Client: The target is the phosphatase NudJ from Alteromonadales: MYKPEVTLACVIEYDGKFLLVEEQKQGQMLLNNPAGHLEPGESLIQGAQREILEETGLDISPQGLVGVYLAPTAEAGRSYLRFCFYYKYDSLPPASKPLDPEISCTHWMTKAELVAASSRHRSGLVLKGIEDYLSGQRAPLTQLHYCPDQQIDRSS

The starting binder is: GLSYEEYRAQKKEIMREMVKGYRAAADAMGLSPEAREKARVEFVDLVFRVSKTLQALIDAEIRAQQ

The predicted pose of the binder on its target:
């Protein structure tokens, strides 16, 4: 059965710079937005908040949605359904401190710096999400419903 | 015993549960923005101390298996 993996990501901005996390994978340092998989028992927004706290130490709630992106992985038959949120700081943000030991550090980067580092992006969705955010693609969260009291029992 | 990777996965799950508990408590307490920021700083420090302790326990157990 084909089951896309749901991920939550957040474009976090301050003064034209974006917060990226850096993770070492097999000798390569890869850049991503704060992001990770949805876990059982949480809403999409709760999952985003948890991943942001885990990967940056920041306690923020997304202000809106940049987009929802379905993209394949290098492994055949696997795909991500990525919910990309955003948050804009209007004043100096607190210092970030990753709580996840797999995150080496964080960076505040301009778009130009991120483009210059394109060979190090975790995927093309890192830059695409930021570009879509900058283009004004920002929706309210009101279409995202968490319905934990609904049980779907029908076999199809 | 478990492998190093299996112990690391347990450590990550413990730390993930700490984050979930913190958020639930912070949301429920209705703290002022200033108090919530202070709580975040103290929580981050606590997580680092727990992470170091768990890592030390994992390292000791792996050495004992060898």
């Amino acid at each position: 059965m084909y089951k896309p993996e749901v991920t939550l990501a957040c474009v976090i901005e301050y003064d034209g710079k974006f917060l990226l996390v850096e993770e070492q994978k097999q000798g390569q340092m890869l850049l991503n937005n704060p992001a990770g998989h949805l876990e059982p028992g949480e809403s999409l927004i709760q999952g985003a908040q948890r991943e942001i706290l885990e990967e940056t130490g920041l306690d923020i709630s997304p202000q809106g949605l940049v987009g929802v992106y379905l993209a394949p992985t290098a492994e055949a038959g696997r795909s991500y359904l990525r919910f990309c949120f955003y948050y804009k700081y209007d004043s100096l943000p607190p210092a970030s401190k990753p709580l996840d030991p797999e995150i080496s550090c964080t960076h505040w980067m301009t778009k130009a710096e991120l483009v210059a580092a394109s060979s190090r992006h975790r995927s093309g969705l890192v830059l695409k999400g930021i570009e879509d955010y900058l283009s004004g693609q920002r929706a309210p969260l009101t279409q995202l419903h968490y319905c934990p009291d609904q049980q779907i029992d029908r076999s199809s | 015993g478990l492998s190093y990777e299996e112990y690391r996965a347990q450590k990550k799950e413990i730390m993930r549960e700490m984050v979930k508990g913190y958020r639930a408590a912070a949301d429920a307490m209705g703290l002022s923005p200033e108090a919530r920021e202070k709580a975040r700083v103290e929580f981050v420090d606590l997580v680092f101390r727990v992470s170091k302790t768990l890592q030390a326990l994992i390292d000791a157990e792996i050495r004992a298996q060898q």

Consultant: Every structure and binding outcome here is a computer prediction, not a measurement.

Client: With the starting binder as the reference, how does K20R/R36V fare?

Consultant: It is predicted to bind worse. In the reference, K20 on the binder's first helix rests against target R50, and R36 on the second forms a salt bridge with target D59. The variant has no reliable pose, and the two swaps' effects cannot be separated here.

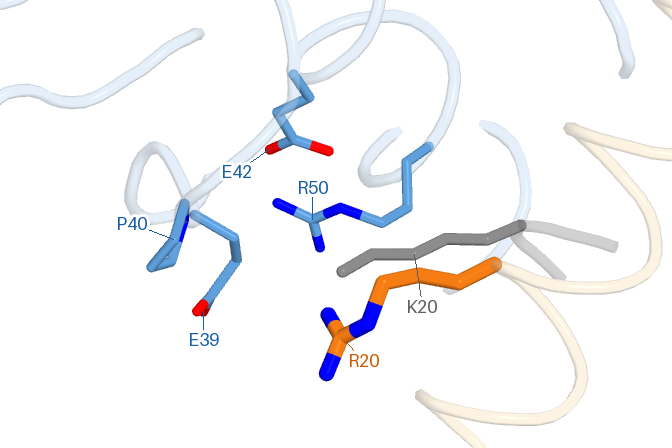
K20R is shown with target E39, P40, E42 and R50, with the old side chain gray, the new one orange and target residues blue. These views use one predicted model apiece and draw its polar contacts as dashes; the text counts only contacts that most of the models share.

Client: And R36V alone?

Consultant: This too is predicted to bind worse. Its placement is uncertain, but a short, neutral valine cannot replace the salt bridge to target D59, which probably explains the loss.

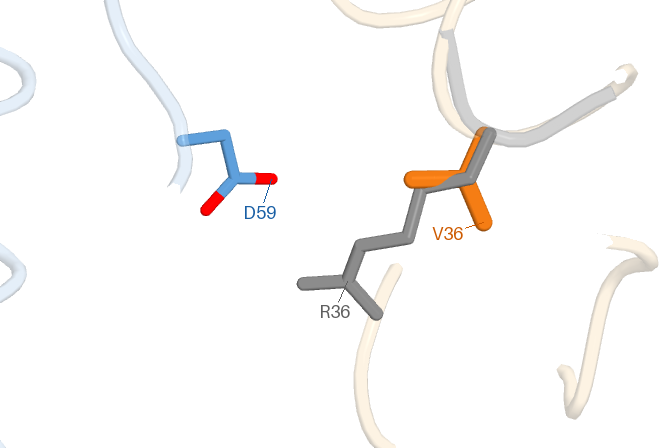
R36V is shown beside target D59.

Client: What about R8L, on the first helix?

Consultant: Predicted binding is about the same, so the reference stays. R8 pairs with target E102, whereas leucine makes no lasting contact. That salt bridge seems dispensable here, as exposed ones often are.

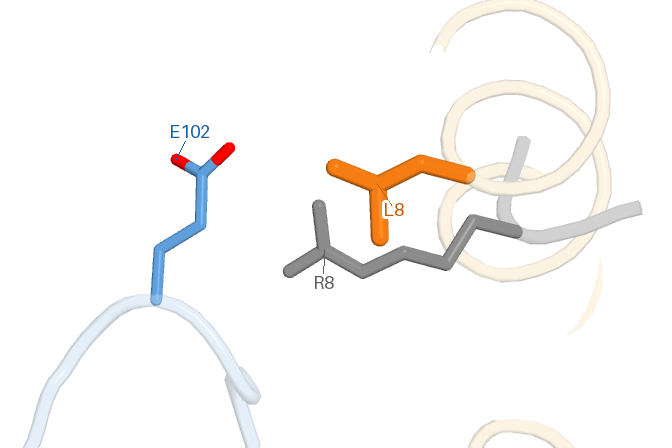
R8L is shown beside target E102.

Client: What does the charge reversal R23E do?

Consultant: It makes predicted binding worse. R23, on the first helix, hydrogen-bonds to target Q49, lies against Q49 and L53, and pairs with D59. The variant cannot be placed reliably, but glutamate would plausibly repel that aspartate.

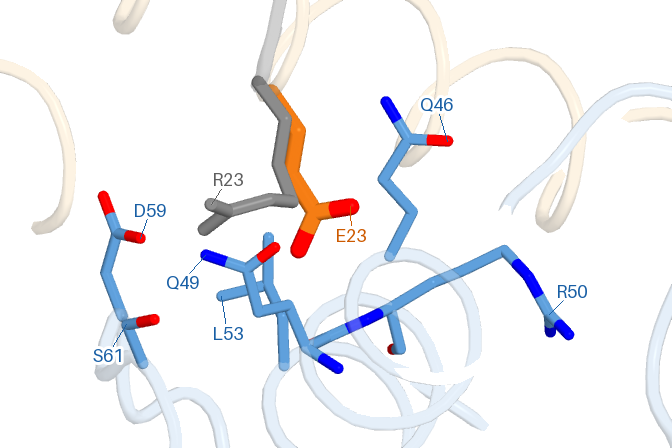
R23E appears with target Q46, Q49, R50, L53 and D59.

Client: How about F43Y, on the second helix?

Consultant: The variant is predicted to bind worse. F43 only grazes target L53 and L99, and no dependable pose emerges with tyrosine. A hydroxyl may be unwelcome near those leucines, though the contacts do not settle it.

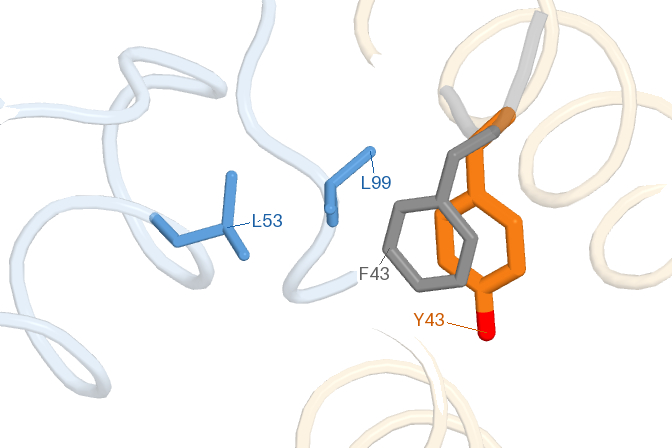
F43Y appears with target L53 and L99.

Client: And K11H, on the first helix?

Consultant: That is predicted to bind better and becomes the reference. Lysine only brushes target P101, while histidine sits against it, perhaps because a flat ring suits proline. Binder K12 gains contact with target D100 and P101, and binder R8 trades its E102 salt bridge for a hydrogen bond to the P101 backbone. Further along, binder K20 loses target R50, and R23 its hydrogen bond to target Q49.

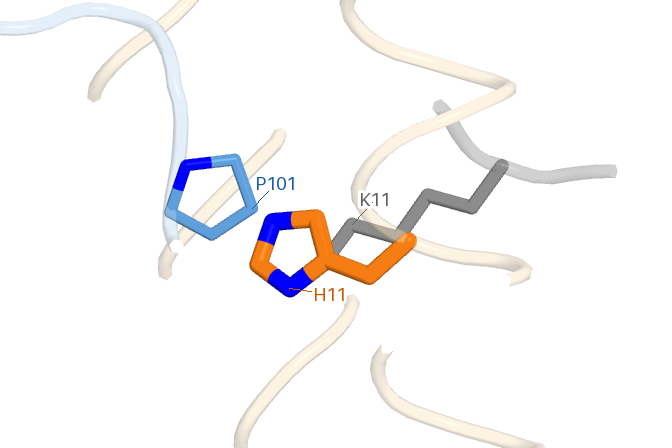
K11H is shown beside target P101.

Client: With H11 kept, what does M15Y do one turn along?

Consultant: Predicted binding is far worse. M15 touches target E54, L99, D100 and P101. Tyrosine adds a hydrogen bond to D100 but gives up L99. Binder F43 also loses target L99, and binder K12 its close fit with D100 and P101, suggesting that the bulky ring disturbs the fit along this target loop.

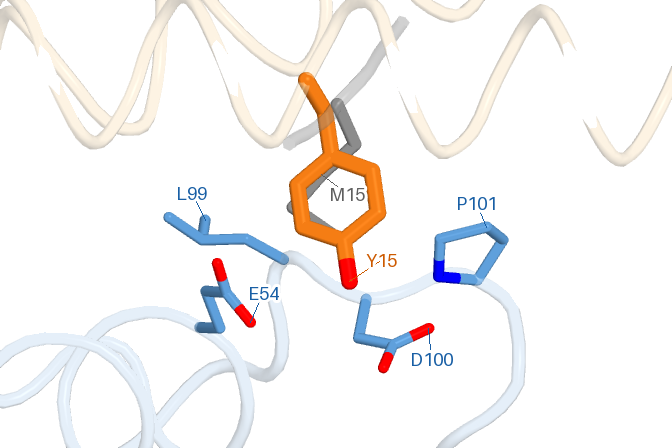
M15Y appears with target E54, L99, D100 and P101.

Client: What about M15H/Y22L?

Consultant: The pair is predicted to bind far worse. It alters both the methionine facing that loop and the first-helix tyrosine lying against target L53. With two swaps and no trustworthy pose, neither can be singled out.

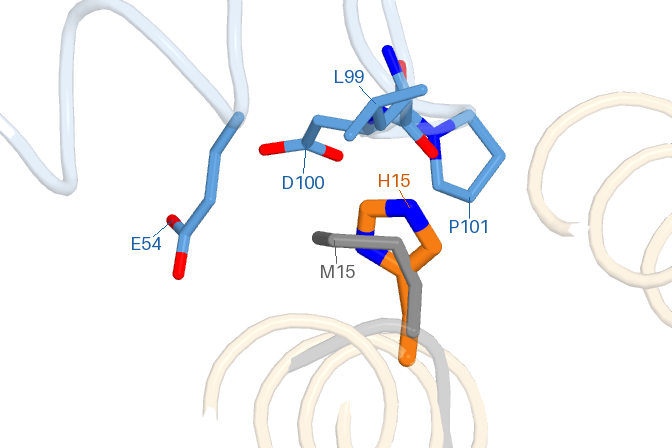
M15H appears with target E54, L99, D100 and P101.

Client: And M15V?

Consultant: This variant is predicted to bind far better and is the new reference. Valine keeps target L99 and P101 while releasing the acidic E54 and D100. Binder R16 now settles against target E54, and binder K20 against target E39 and R50. A compact hydrophobic side chain may let the helix seat better than methionine or a ring does.

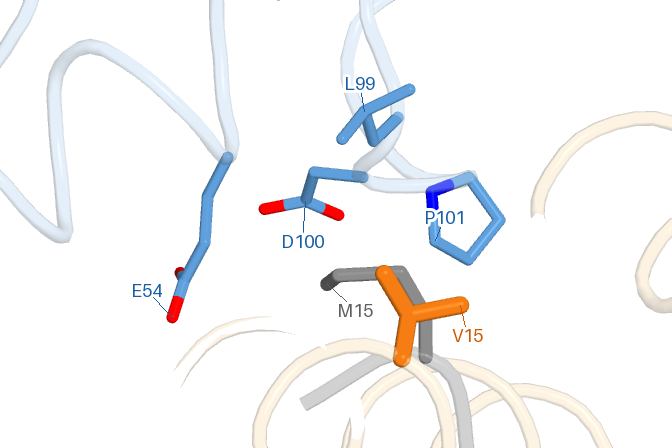
M15V appears with target E54, L99, D100 and P101.

Client: Carrying H11 and V15, how does R40F/V47E do?

Consultant: Far worse, by the prediction. On the second helix, R40 hydrogen-bonds to the backbone of target G57 and lies along L58 and D59, while V47 meets target L99. The variant's pose is unresolved. Phenylalanine cannot make that bond, and glutamate would put a charge beside a leucine, so either could be responsible.

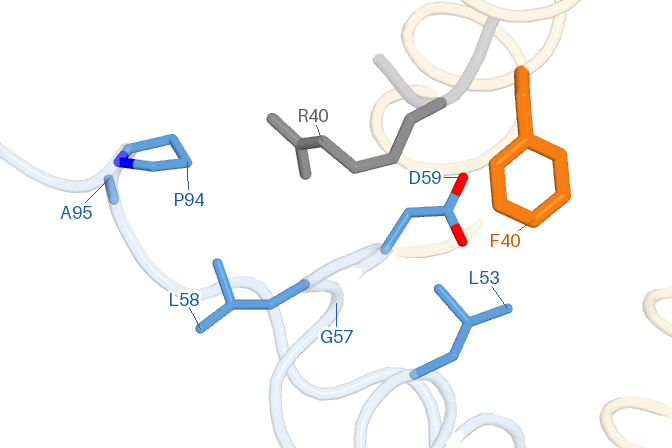
R40F appears with target L53, G57, L58, D59, P94 and A95.

Client: What happens with R36Y?

Consultant: It is predicted to bind far worse. Tyrosine still touches target D59, but the salt bridge is gone, and binder R23 loses target Q49. A new bridge between binder D45 and target K97 does not appear to compensate. Together with R36V, this suggests that position 36 needs its positive charge.

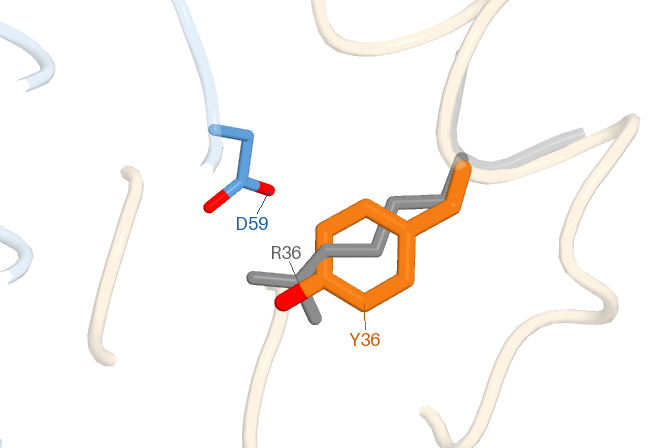
R36Y is shown beside target D59.

Client: And Y22R?

Consultant: Predicted binding again comes out far worse. Arginine trades tyrosine's contact with target L53 for a salt bridge to D59. Binder R23 also slips off target R50 and L53, and binder K20 off target E39. Covering the leucine seems to matter more than another charge pair.

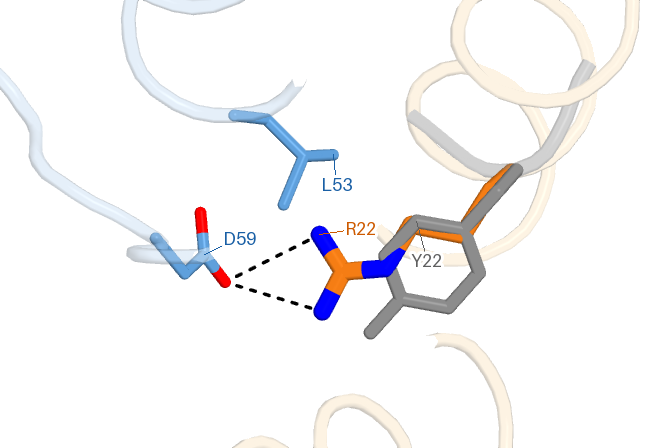
Y22R appears with target L53 and D59.

Client: What does H11K do, restoring the lysine?

Consultant: It is predicted to bind worse, so H11 stays. Both side chains lie against target P101 this time, so that contact alone does not explain the preference. The visible loss is a distant salt bridge between binder K20 and target E39.

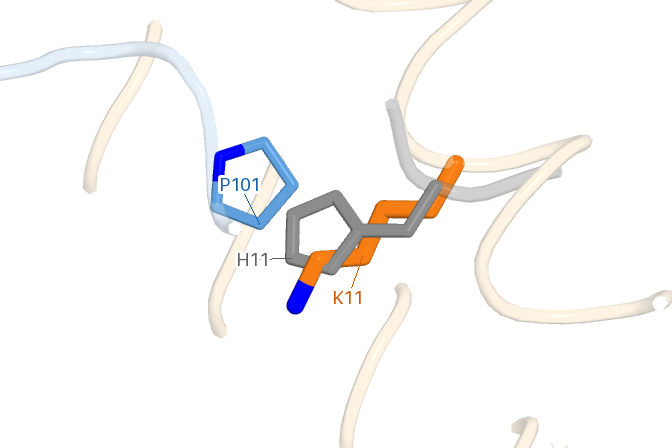
H11K is shown beside target P101.

Client: How does R23L/F48L compare?

Consultant: The combination is predicted to bind far worse. R23 engages target Q49, R50, L53 and D59, while F48, on the second helix, leans on target K97. Leucine cannot reproduce arginine's hydrogen bond or salt bridge, but there is no reliable pose and neither swap is isolated.

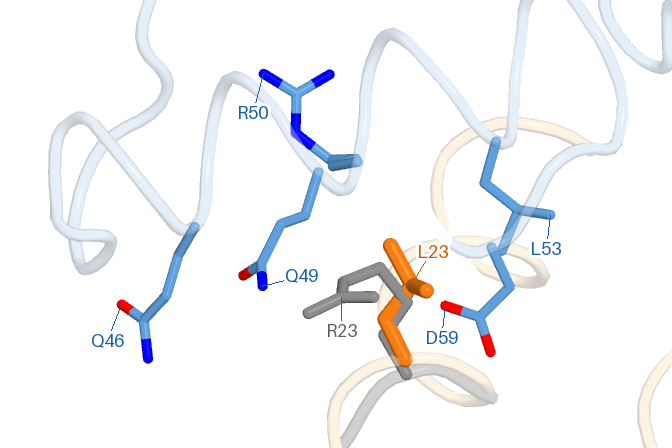
R23L, overlaid on the earlier design's pose, appears with target Q46, Q49, R50, L53 and D59.

Client: And F48L/S51N?

Consultant: This pair is predicted to bind better, and both swaps join the reference. L48 keeps the contact with target K97. Where S51 hardly reaches target L99, the longer asparagine hydrogen-bonds to its backbone. Binder V44 gains target G57, while binder K12 eases away from target P101 and E102. The new bond is a plausible reason, though the credit belongs to the pair. Since L48 is tolerated here, R23L looks the likelier problem in the previous variant.

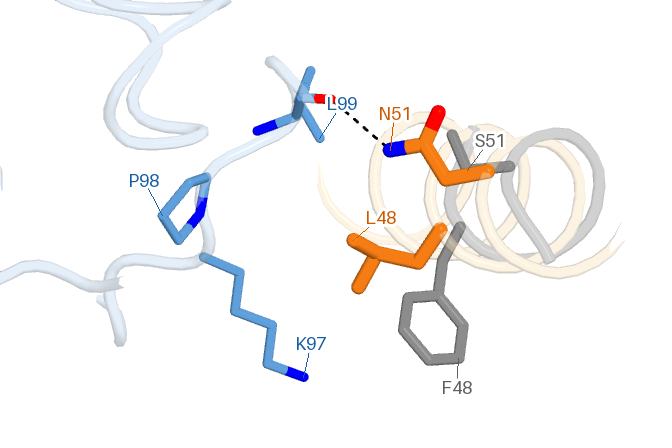
F48L/S51N appears with target K97, P98 and L99.

Client: From there, what about R8L/R40V?

Consultant: Predicted binding turns far worse, with no well-defined pose. Both arginines hydrogen-bond to the target backbone, R8 at P101 and R40 at G57, and neither new side chain can. The earlier neutral R8L casts suspicion on R40V, but R8 has a different partner in this reference, so that remains an inference.

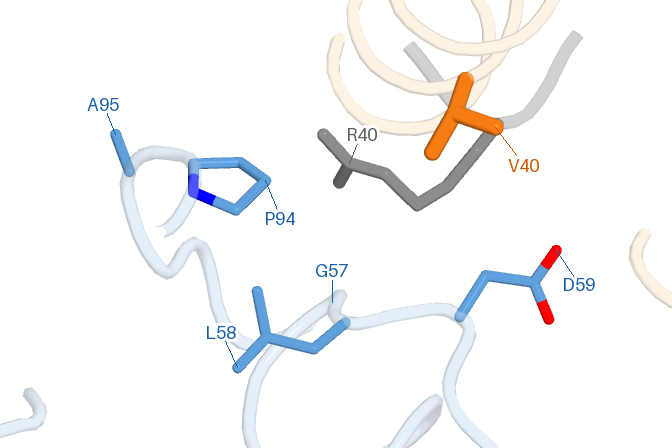
R40V appears with target G57, L58, D59, P94 and A95.

Client: And R23L/Q55E?

Consultant: It is predicted to bind far worse. Here R23 hydrogen-bonds to target Q49 and touches L53, whereas Q55, on the second helix, has no consistent partner. Losing R23 would fit the other variants at that position, but the pose is uncertain and the added negative charge could also matter.

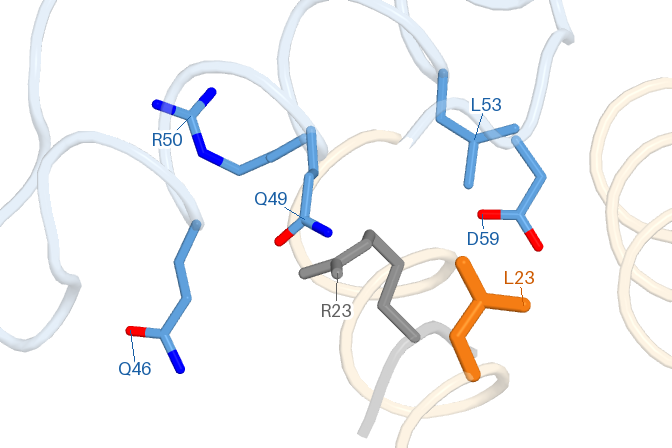
R23L is overlaid on the earlier design's pose near target Q46, Q49, R50, L53 and D59.

Client: Which design is best overall?

Consultant: The one carrying K11H/M15V/F48L/S51N. It is predicted to bind far better than the start, with a confidently modelled interface. Its sequence is: GLSYEEYRAQHKEIVREMVKGYRAAADAMGLSPEAREKARVEFVDLVLRVNKTLQALIDAEIRAQQ

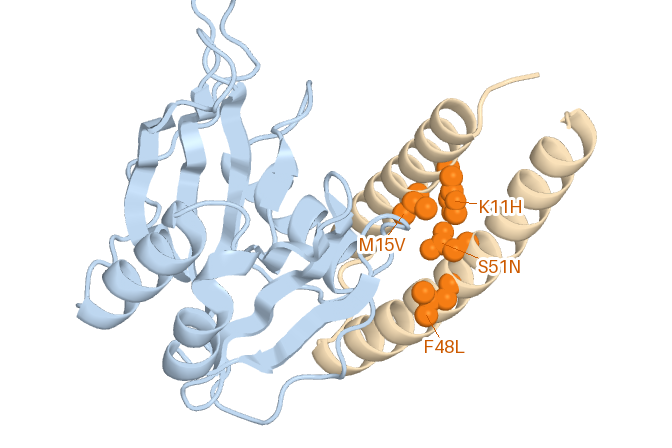
The whole final complex shows the target in pale blue and the binder in pale orange, with side chains that differ from the start as orange spheres.

Client: So what does this target want from a binder?

Consultant: The predictions favor a close fit around the target's L99 to P101 loop: a small hydrophobic valine at binder position 15 and histidine at 11, with nonpolar F43, V44 and V47 covering target L99. Asparagine at 51, favored together with leucine at 48, bonds to that loop's backbone.

Around target Q49, L53 and D59, they favor tyrosine at binder position 22 and arginines at 23, 36 and probably 40, which changes only in paired swaps. Binder K12 and R16 also pair with target acids, though no variant tests them.

The predictions argue against rings at 15, tyrosine at 43, a negative charge at 23 and neutral residues at 36. They also discourage trading hydrophobic contact for a new polar bond, as M15Y and Y22R both do.